Side-chain swaps in a minibinder against a sensor domain-containing protein

A phenylalanine on one of the target's helices offered an aromatic landmark between two β-strands with open backbone edges. The target was a sensor domain-containing protein from the Terrabacteria group, possibly just one domain of it, and the binder was a 64-residue miniprotein. Everything said here about structures and binding was computed, not measured.

Target sequence: MSYAVLGKGSVGNIVGAPMGWEAVFTRPFQAFWVELPACNNWVDIGLPEVYDDPDLASFNGATTQTSATDQTHLVKQAVGVFASNDAADRAFHRVVDRTVGCSGQTTAIHLDDGTTQVWSFAGGPS

Starting binder: MSRRRRRLRRVLAPARDGDDGILLVKSDDDPDPDALRRAARATLGDASDVVVELLDEDEEPVPA

Modelled complex:
Amino acid sequence: MSYAVLGKGSVGNIVGAPMGWEAVFTRPFQAFWVELPACNNWVDIGLPEVYDDPDLASFNGATTQTSATDQTHLVKQAVGVFASNDAADRAFHRVVDRTVGCSGQTTAIHLDDGTTQVWSFAGGPS
Amino acid sequence: MSRRRRRLRRVLAPARDGDDGILLVKSDDDPDPDALRRAARATLGDASDVVVELLDEDEEPVPA
């Protein structure tokens, strides 16, 4: 059994804006690079550190944007199906734990257009 | 250019043999949680036990 990601039409309905471009991927990958690894899961999703798990049965992802050159609206999706509910729950808690470790931190983020920004993070999962 | 707040949502939907999937969505927009729940049910299958957990995250650029 595998699950499909949302198409750009459905994403557009969710965010309330037309979406003209999408790319799908079938393996976890990190699109945004950070200097502080504890913040990886704040700036990105679908990371190997969550999904490289012997219990992972399938993975599907998508990035959807306003257009190929316009990231005014940018949505990334990651769908992981695991061998059991316990395995899926452990994967979700890996995301939560890694975002908790980022709370209150500051790091440089290397964006996929080649620019670097410095971000500080407040809040986070409780 | 300002960045909007990003939100991560975890969704567990039961497969026929149990709840074994997670859906994470990262968006610069503030999407409606009910729309996310409906979309997750369509993506993951069994809509009767879909759980949407909102990860409320705030971030802002630090001036150079």

In the starting model, the binder's second strand paired with the target backbone from Lys76 to Phe82, and its third strand and tail paired with the stretch from Val118 to Gly124. Binder Ile22 lay against that phenylalanine, target Phe92, while the binder's helix rested on target Leu6 and Ile14. Each candidate was made from the baseline, the best design up to that point, and compared with it.

The first candidate, D20G/V51E, came out ahead in the prediction and became the baseline. On the second strand, Gly20 kept the backbone hydrogen bond to target Phe82 but gave up the aspartate's contact with target Ser84. Position 51, on the third strand, had no lasting contact with either side chain. These contacts did not explain the gain, and neither swap could be credited alone.

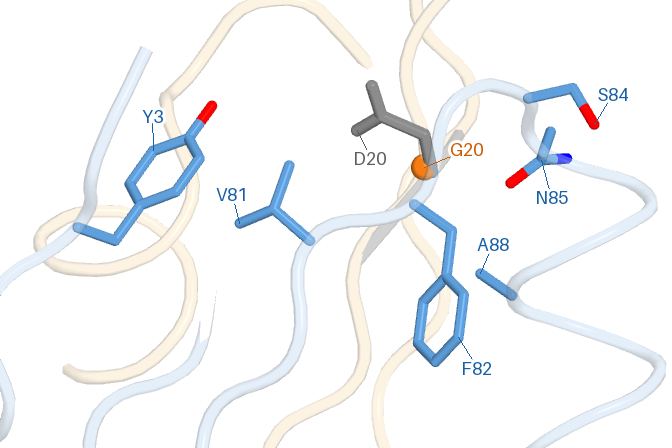
D20G near target Phe82 and Ser84, with the old side chain in gray, the new one in orange and target residues in blue. Throughout, dashed lines are the polar contacts of just the one model drawn; the description keeps to bonds found in a majority of the models.

R5K/E53Q left predicted binding about level and was set aside. Lys5, in a binder loop, lost the arginine's contact with target Trp119. Gln53 lay against target Phe92 as the glutamate had, suggesting that this third-strand contact did not need a charge.

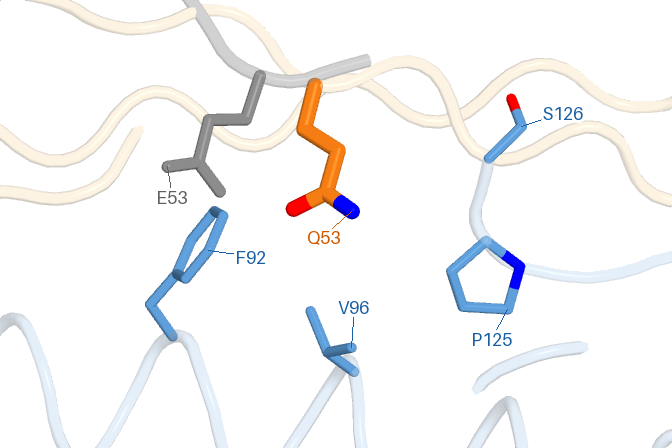
E53Q with target Phe92, Val96 and Pro125.

R9K/A39K/L44K/L54Y was strongly disfavored by the calculation, which could not place the binder reliably. In the baseline, Arg9 had hydrogen-bonded to the backbone of target Asn41, and Leu54 had no regular partner. The helix residues Ala39 and Leu44 had touched target Leu6 and Tyr3, respectively. Putting charged lysines against that largely nonpolar surface may have been costly, though the swaps were not separated.

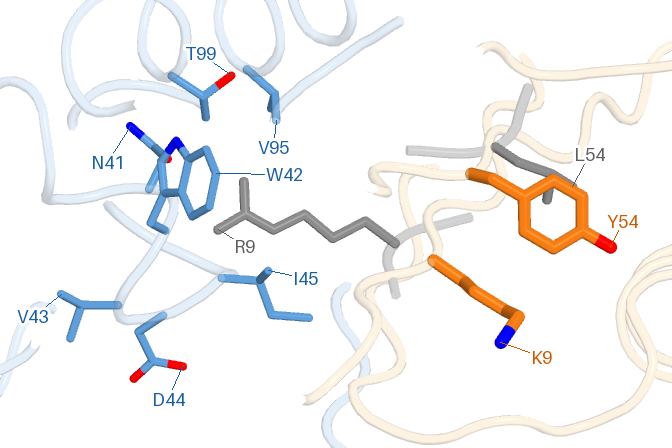
R9K and L54Y, laid onto the earlier pose, near target Asn41, Trp42 and Ile45.

With R9N/L24I, the prediction hardly moved, and the baseline stayed. Asn9, on the first strand, lost the bond to target Asn41. Ile24, on the second, kept the leucine's backbone pairing with target Ala78 and its contact with Ile45, and also reached Val95. Either aliphatic shape seemed acceptable there.

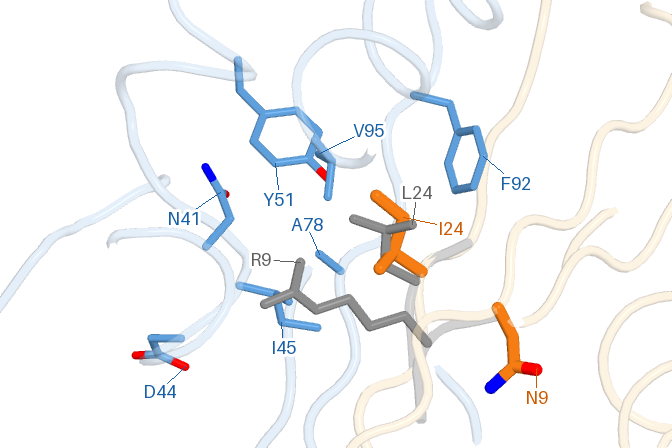
L24I and R9N with target Asn41, Ile45, Ala78 and Val95.

R7V/V11M/G20M/S27W fell far behind in the prediction and gave no trustworthy complex. On the first strand, Arg7 had only grazed target Trp42 and Val43, while Val11 had met target Phe92. On the second, Gly20 had paired with target Phe82 and Ser27 had touched target Val75. Three swaps added bulk at the interface, so crowding was possible, but no single cause could be identified.

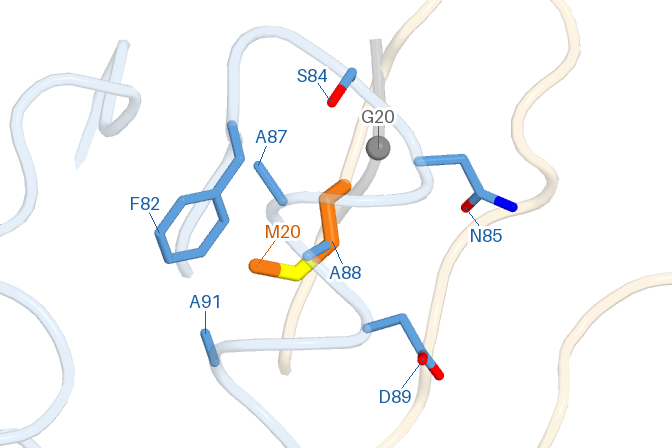
G20M, laid onto the earlier pose, near target Phe82, Ser84 and Ala88.

P14K was neither favored nor disfavored by the calculation and was not kept. The first-strand proline had scarcely reached target Asn85, whereas the lysine lay along target Phe92 and formed a salt bridge with Asp89. Contacts faded elsewhere, including that of binder Glu53 with target Phe92. An attractive new charge pair did not guarantee a net gain.

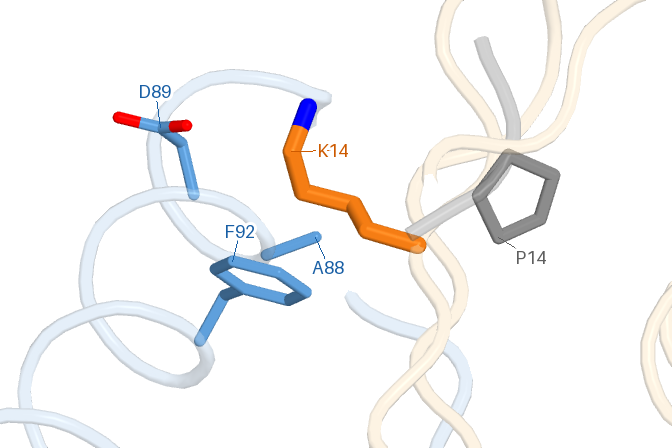
P14K with target Asp89 and Phe92, the old binder laid onto the new pose.

A13V/G20D/L24F/V62I made a much poorer predicted binder, with no dependable placement. Ala13 had been only marginally near target Asn85. Gly20 and Leu24 had paired with target Phe82 and Ala78, and Val62, in the tail, with target Val118. Larger side chains at three pairing positions might have disturbed the strands, although the contacts could not settle this.

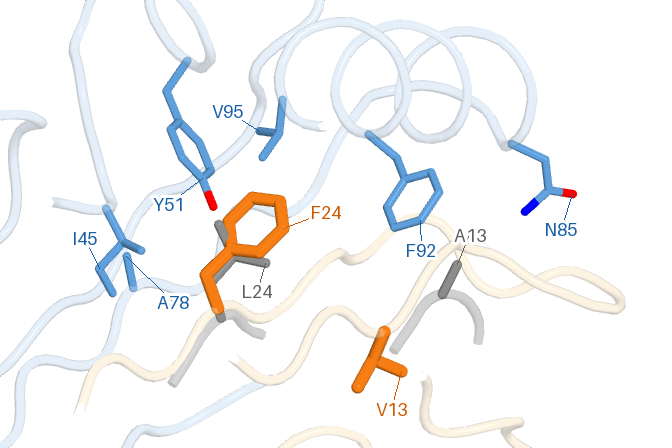
L24F and A13V with target Ile45, Ala78, Asn85 and Val95.

G21S/I22F/L36I/E59D finished roughly even in the prediction, leaving the baseline in place. On the second strand, Ser21 gained contact with target Tyr3 and Val81, and Phe22 added target Phe92 to the isoleucine's partners, Tyr51, Phe82, Ala88 and Ala91. Binder Ile36 still touched target Ile14, and binder Asp59 still met target Trp119 and Phe121. The hydrophobic patch apparently had room for a ring, without a net reward in this combination.

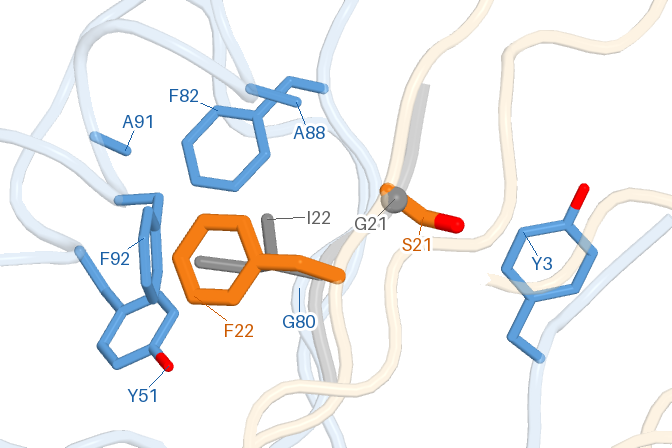
I22F and G21S with target Tyr3, Tyr51, Phe82 and Phe92.

S27M made no appreciable difference to predicted binding and was dropped. The methionine touched target Val75 just as the serine had, so its extra length found no new partner.

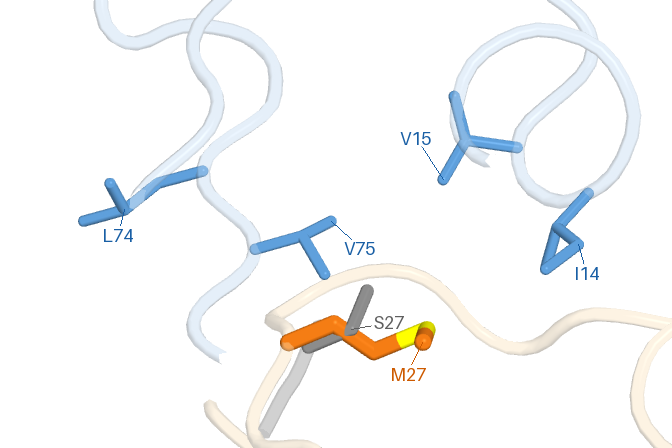
S27M with target Ile14, Val15 and Val75.

P14S/L36A/G45K/E59Y was predicted to strengthen binding greatly and became the baseline. Binder Ser14 only brushed target Phe92, Ala36 lost the leucine's contact with target Ile14, and Lys45, in a loop, lost the glycine's faint contact with target Tyr3. Binder Tyr59 met target Trp119 and Phe121, as the glutamate had.

The larger change was in the pose. The second strand slid by one residue, so binder Gly21 replaced Gly20 opposite target Phe82, and binder Val25 replaced Leu24 opposite target Ala78. Binder Leu8 and Arg10 also engaged target Trp42. The gain may have come from this new alignment, or register, but could not be traced to one swap.

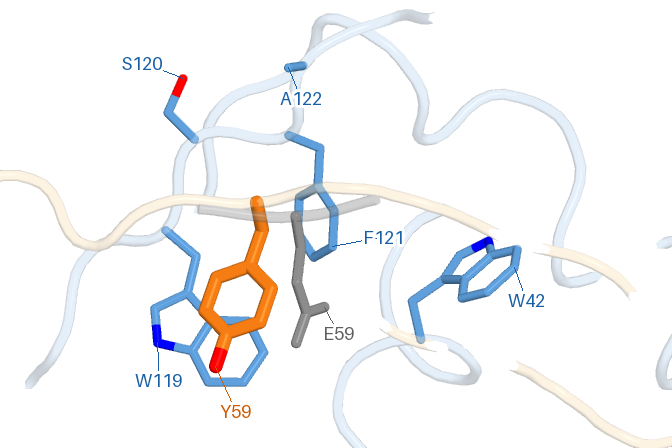
E59Y with target Trp42, Trp119 and Phe121.

The calculation heavily disfavored L8V/V25F. The shorter Val8 no longer reached target Trp42. Val25 had touched target Ile45 and bonded with Tyr51 and Ala78, but Phe25 instead met target Ile14, Val75 and Gln77. The pose shifted, restoring the older pairings of binder Gly20 and Ile22. The ring may have fitted poorly in the valine's place, though the loss at position 8 could also have mattered.

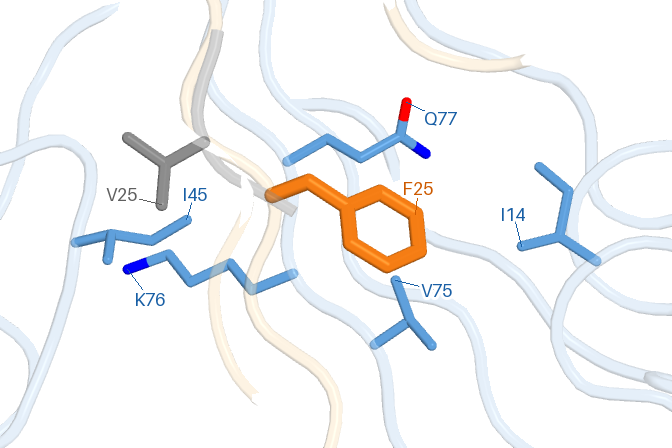
V25F with target Ile14, Ile45, Val75 and Gln77, the old binder laid onto the new pose.

I22V/Y59E was an equally good predicted binder, near enough, and the baseline was retained. Val22 kept the isoleucine's contact with target Tyr3. Glu59 stayed against target Trp119 and Phe121 and added a hydrogen bond to the tryptophan. Reverting the tyrosine at no evident cost suggested that its ring was not essential to the earlier gain.

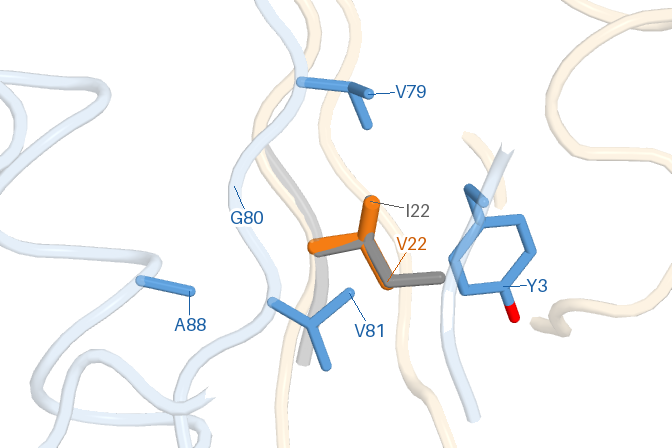
I22V with target Tyr3, Val79 and Val81.

G20D on its own was predicted to weaken binding severely, and no reliable complex emerged. Gly20 had only skimmed the target from Phe82 to Asn85, so little direct contact was at stake. Glycine can adopt backbone angles that other residues resist, and this particular baseline may have relied on that freedom.

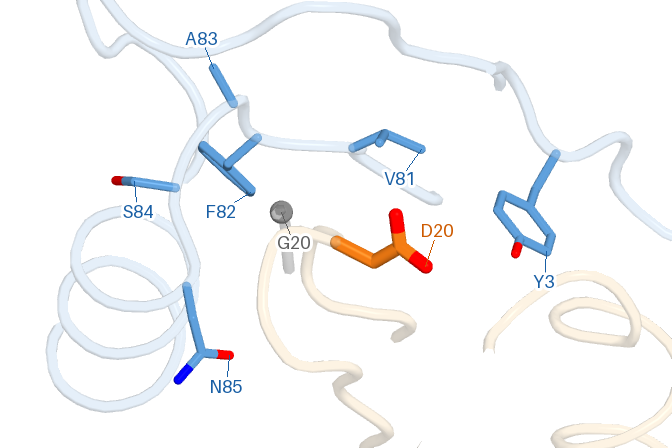
G20D, laid onto the earlier pose, near target Phe82, Ala83, Ser84 and Asn85.

D19F/G20F/V25I/D29S came out far behind in the prediction. Binder Phe19 traded a backbone bond with target Asn85 for contacts with Tyr3 and Val81. Binder Phe20 entered the patch around target Tyr51 and Phe92 and paired with Gly80, putting the strand in yet another register. Binder Ile25 lost the valine's pairing with target Ala78 and touched Val75 instead, while binder Ser29 moved from near target Leu74 to bond with the backbone of Val15. The new hydrophobic contacts apparently did not make up for the displaced strand.

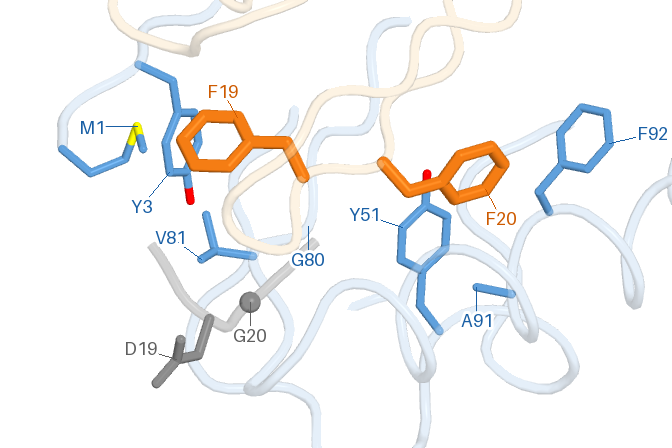
G20F and D19F with target Tyr3, Tyr51, Val81 and Phe92, the old binder laid onto the new pose.

K26I/E57Q was favored by the calculation and carried forward. On the second strand, Ile26 made only glancing contacts where the lysine had rested against target Gln77. On the third, Gln57 kept the glutamate's contacts with target Trp42 and Phe121 and its hydrogen bond to Ser103, and added one to the backbone of Ala122. An amide can donate as well as accept hydrogen bonds, which may have helped, though the swaps were only tested together.

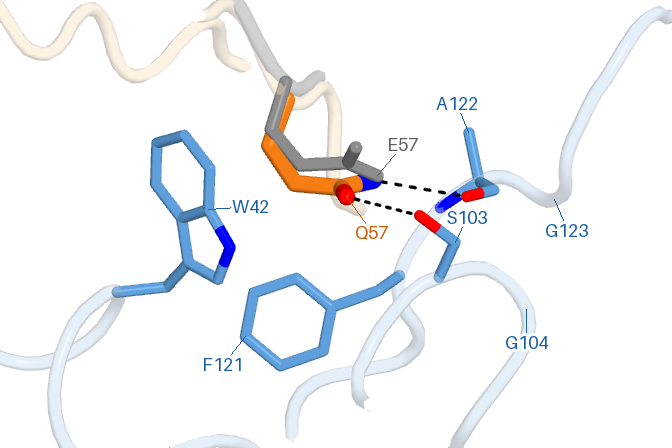
E57Q with target Trp42, Ser103, Phe121 and Ala122.

S14K/G20D/A39L/L55F yielded a better predicted binder and became the baseline. In the helix, Ala39 had touched just target Ile14, whereas Leu39 also reached Leu6, Val11, Val15 and Val75. On the third strand, Phe55 left the leucine's partner, target Trp42, for Thr99, Val100, Gly124 and Pro125. Binder Lys14 formed a salt bridge with target Asp89 and lay against Phe92, and binder Asp20 touched target Val81.

Fuller hydrophobic packing was a plausible source of the gain, but no swap was isolated. G20D had been very damaging alone in the prediction, so its effect evidently depended on the surrounding sequence.

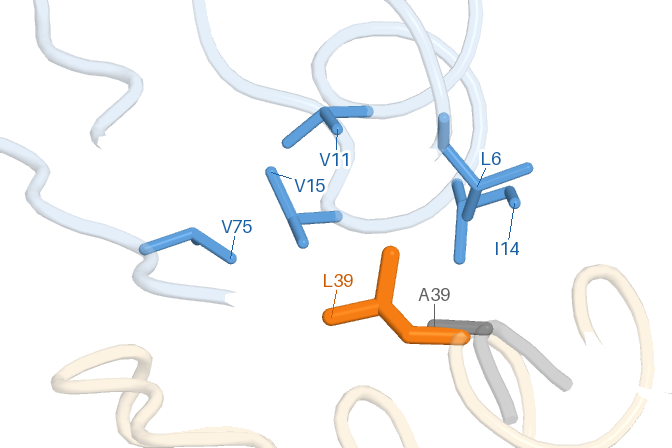
A39L with target Leu6, Val11, Ile14, Val15 and Val75.

S27D came out ahead in the prediction and was adopted. Asp27 kept the serine's backbone pairing with target Lys76 and lost its contact with Ile45. Elsewhere, binder Arg10 gained a hydrogen bond to target Thr99, and binder Tyr59 gained one to the backbone of target Trp42. A negative charge near a lysine could have been helpful, but no salt bridge appeared, and the local contacts left the gain unexplained.

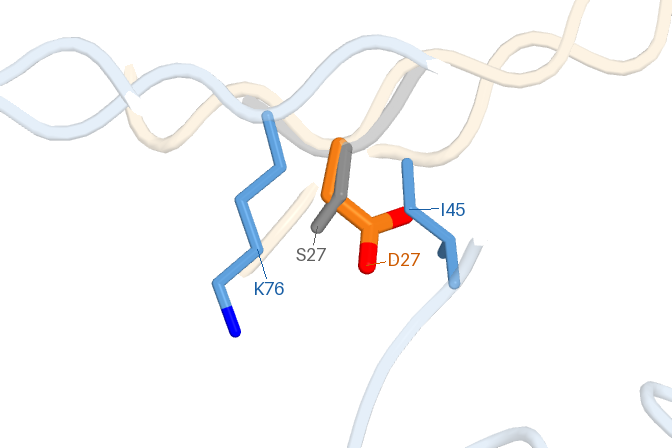
S27D with target Ile45 and Lys76.

That candidate was the best overall, a far better predicted binder than the start, with a confidently modelled interface. It differed from the starting sequence by P14K/K26I/S27D/L36A/A39L/G45K/V51E/L55F/E57Q/E59Y.

Final binder: MSRRRRRLRRVLAKARDGDDGILLVIDDDDPDPDAARRLARATLKDASDVEVELFDQDYEPVPA

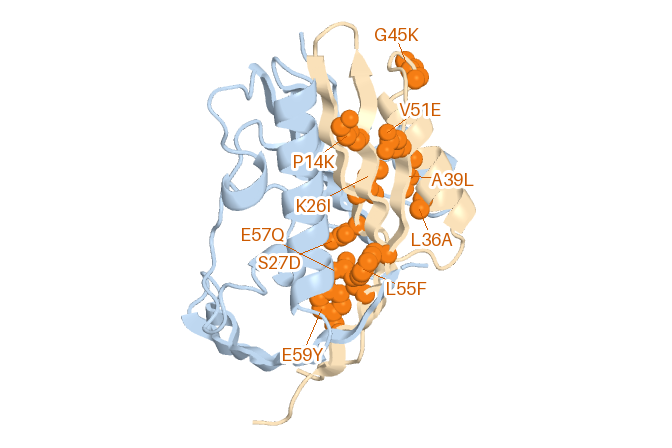
The final complex, with the target in pale blue, the binder in pale orange and side chains that differ from the start as orange spheres.

Overall, the predictions favored a binder that paired with both target strand edges. Binder positions 21, 23, 25, 27 and 29 followed the target from Phe82 to Leu74, while positions 54, 56, 58, 60 and 62 followed it from Ser126 to Val118. The favored design covered the nearby hydrophobic surfaces with Leu23 against target Tyr51 and Phe92, a compact Val25 against target Ile45 and Val95, Leu39 against the patch around target Ile14, and Phe55 against target Val100 and Pro125. Among its polar residues, Lys14 met target Asp89, Arg10 bonded to target Asn41 and Thr99, and Asp27 was preferred to serine. Position 59, beside target Trp119, tolerated aromatic or acidic side chains.

The calculation disfavored combinations that put lysines on the helix's contact face, or added bulk at positions 20 and 25 and shifted the second strand. Replacing glycine at position 20 was risky and was tolerated only alongside particular other swaps. Above all, the predictions favored side chains that filled nearby surfaces while preserving the final strand register.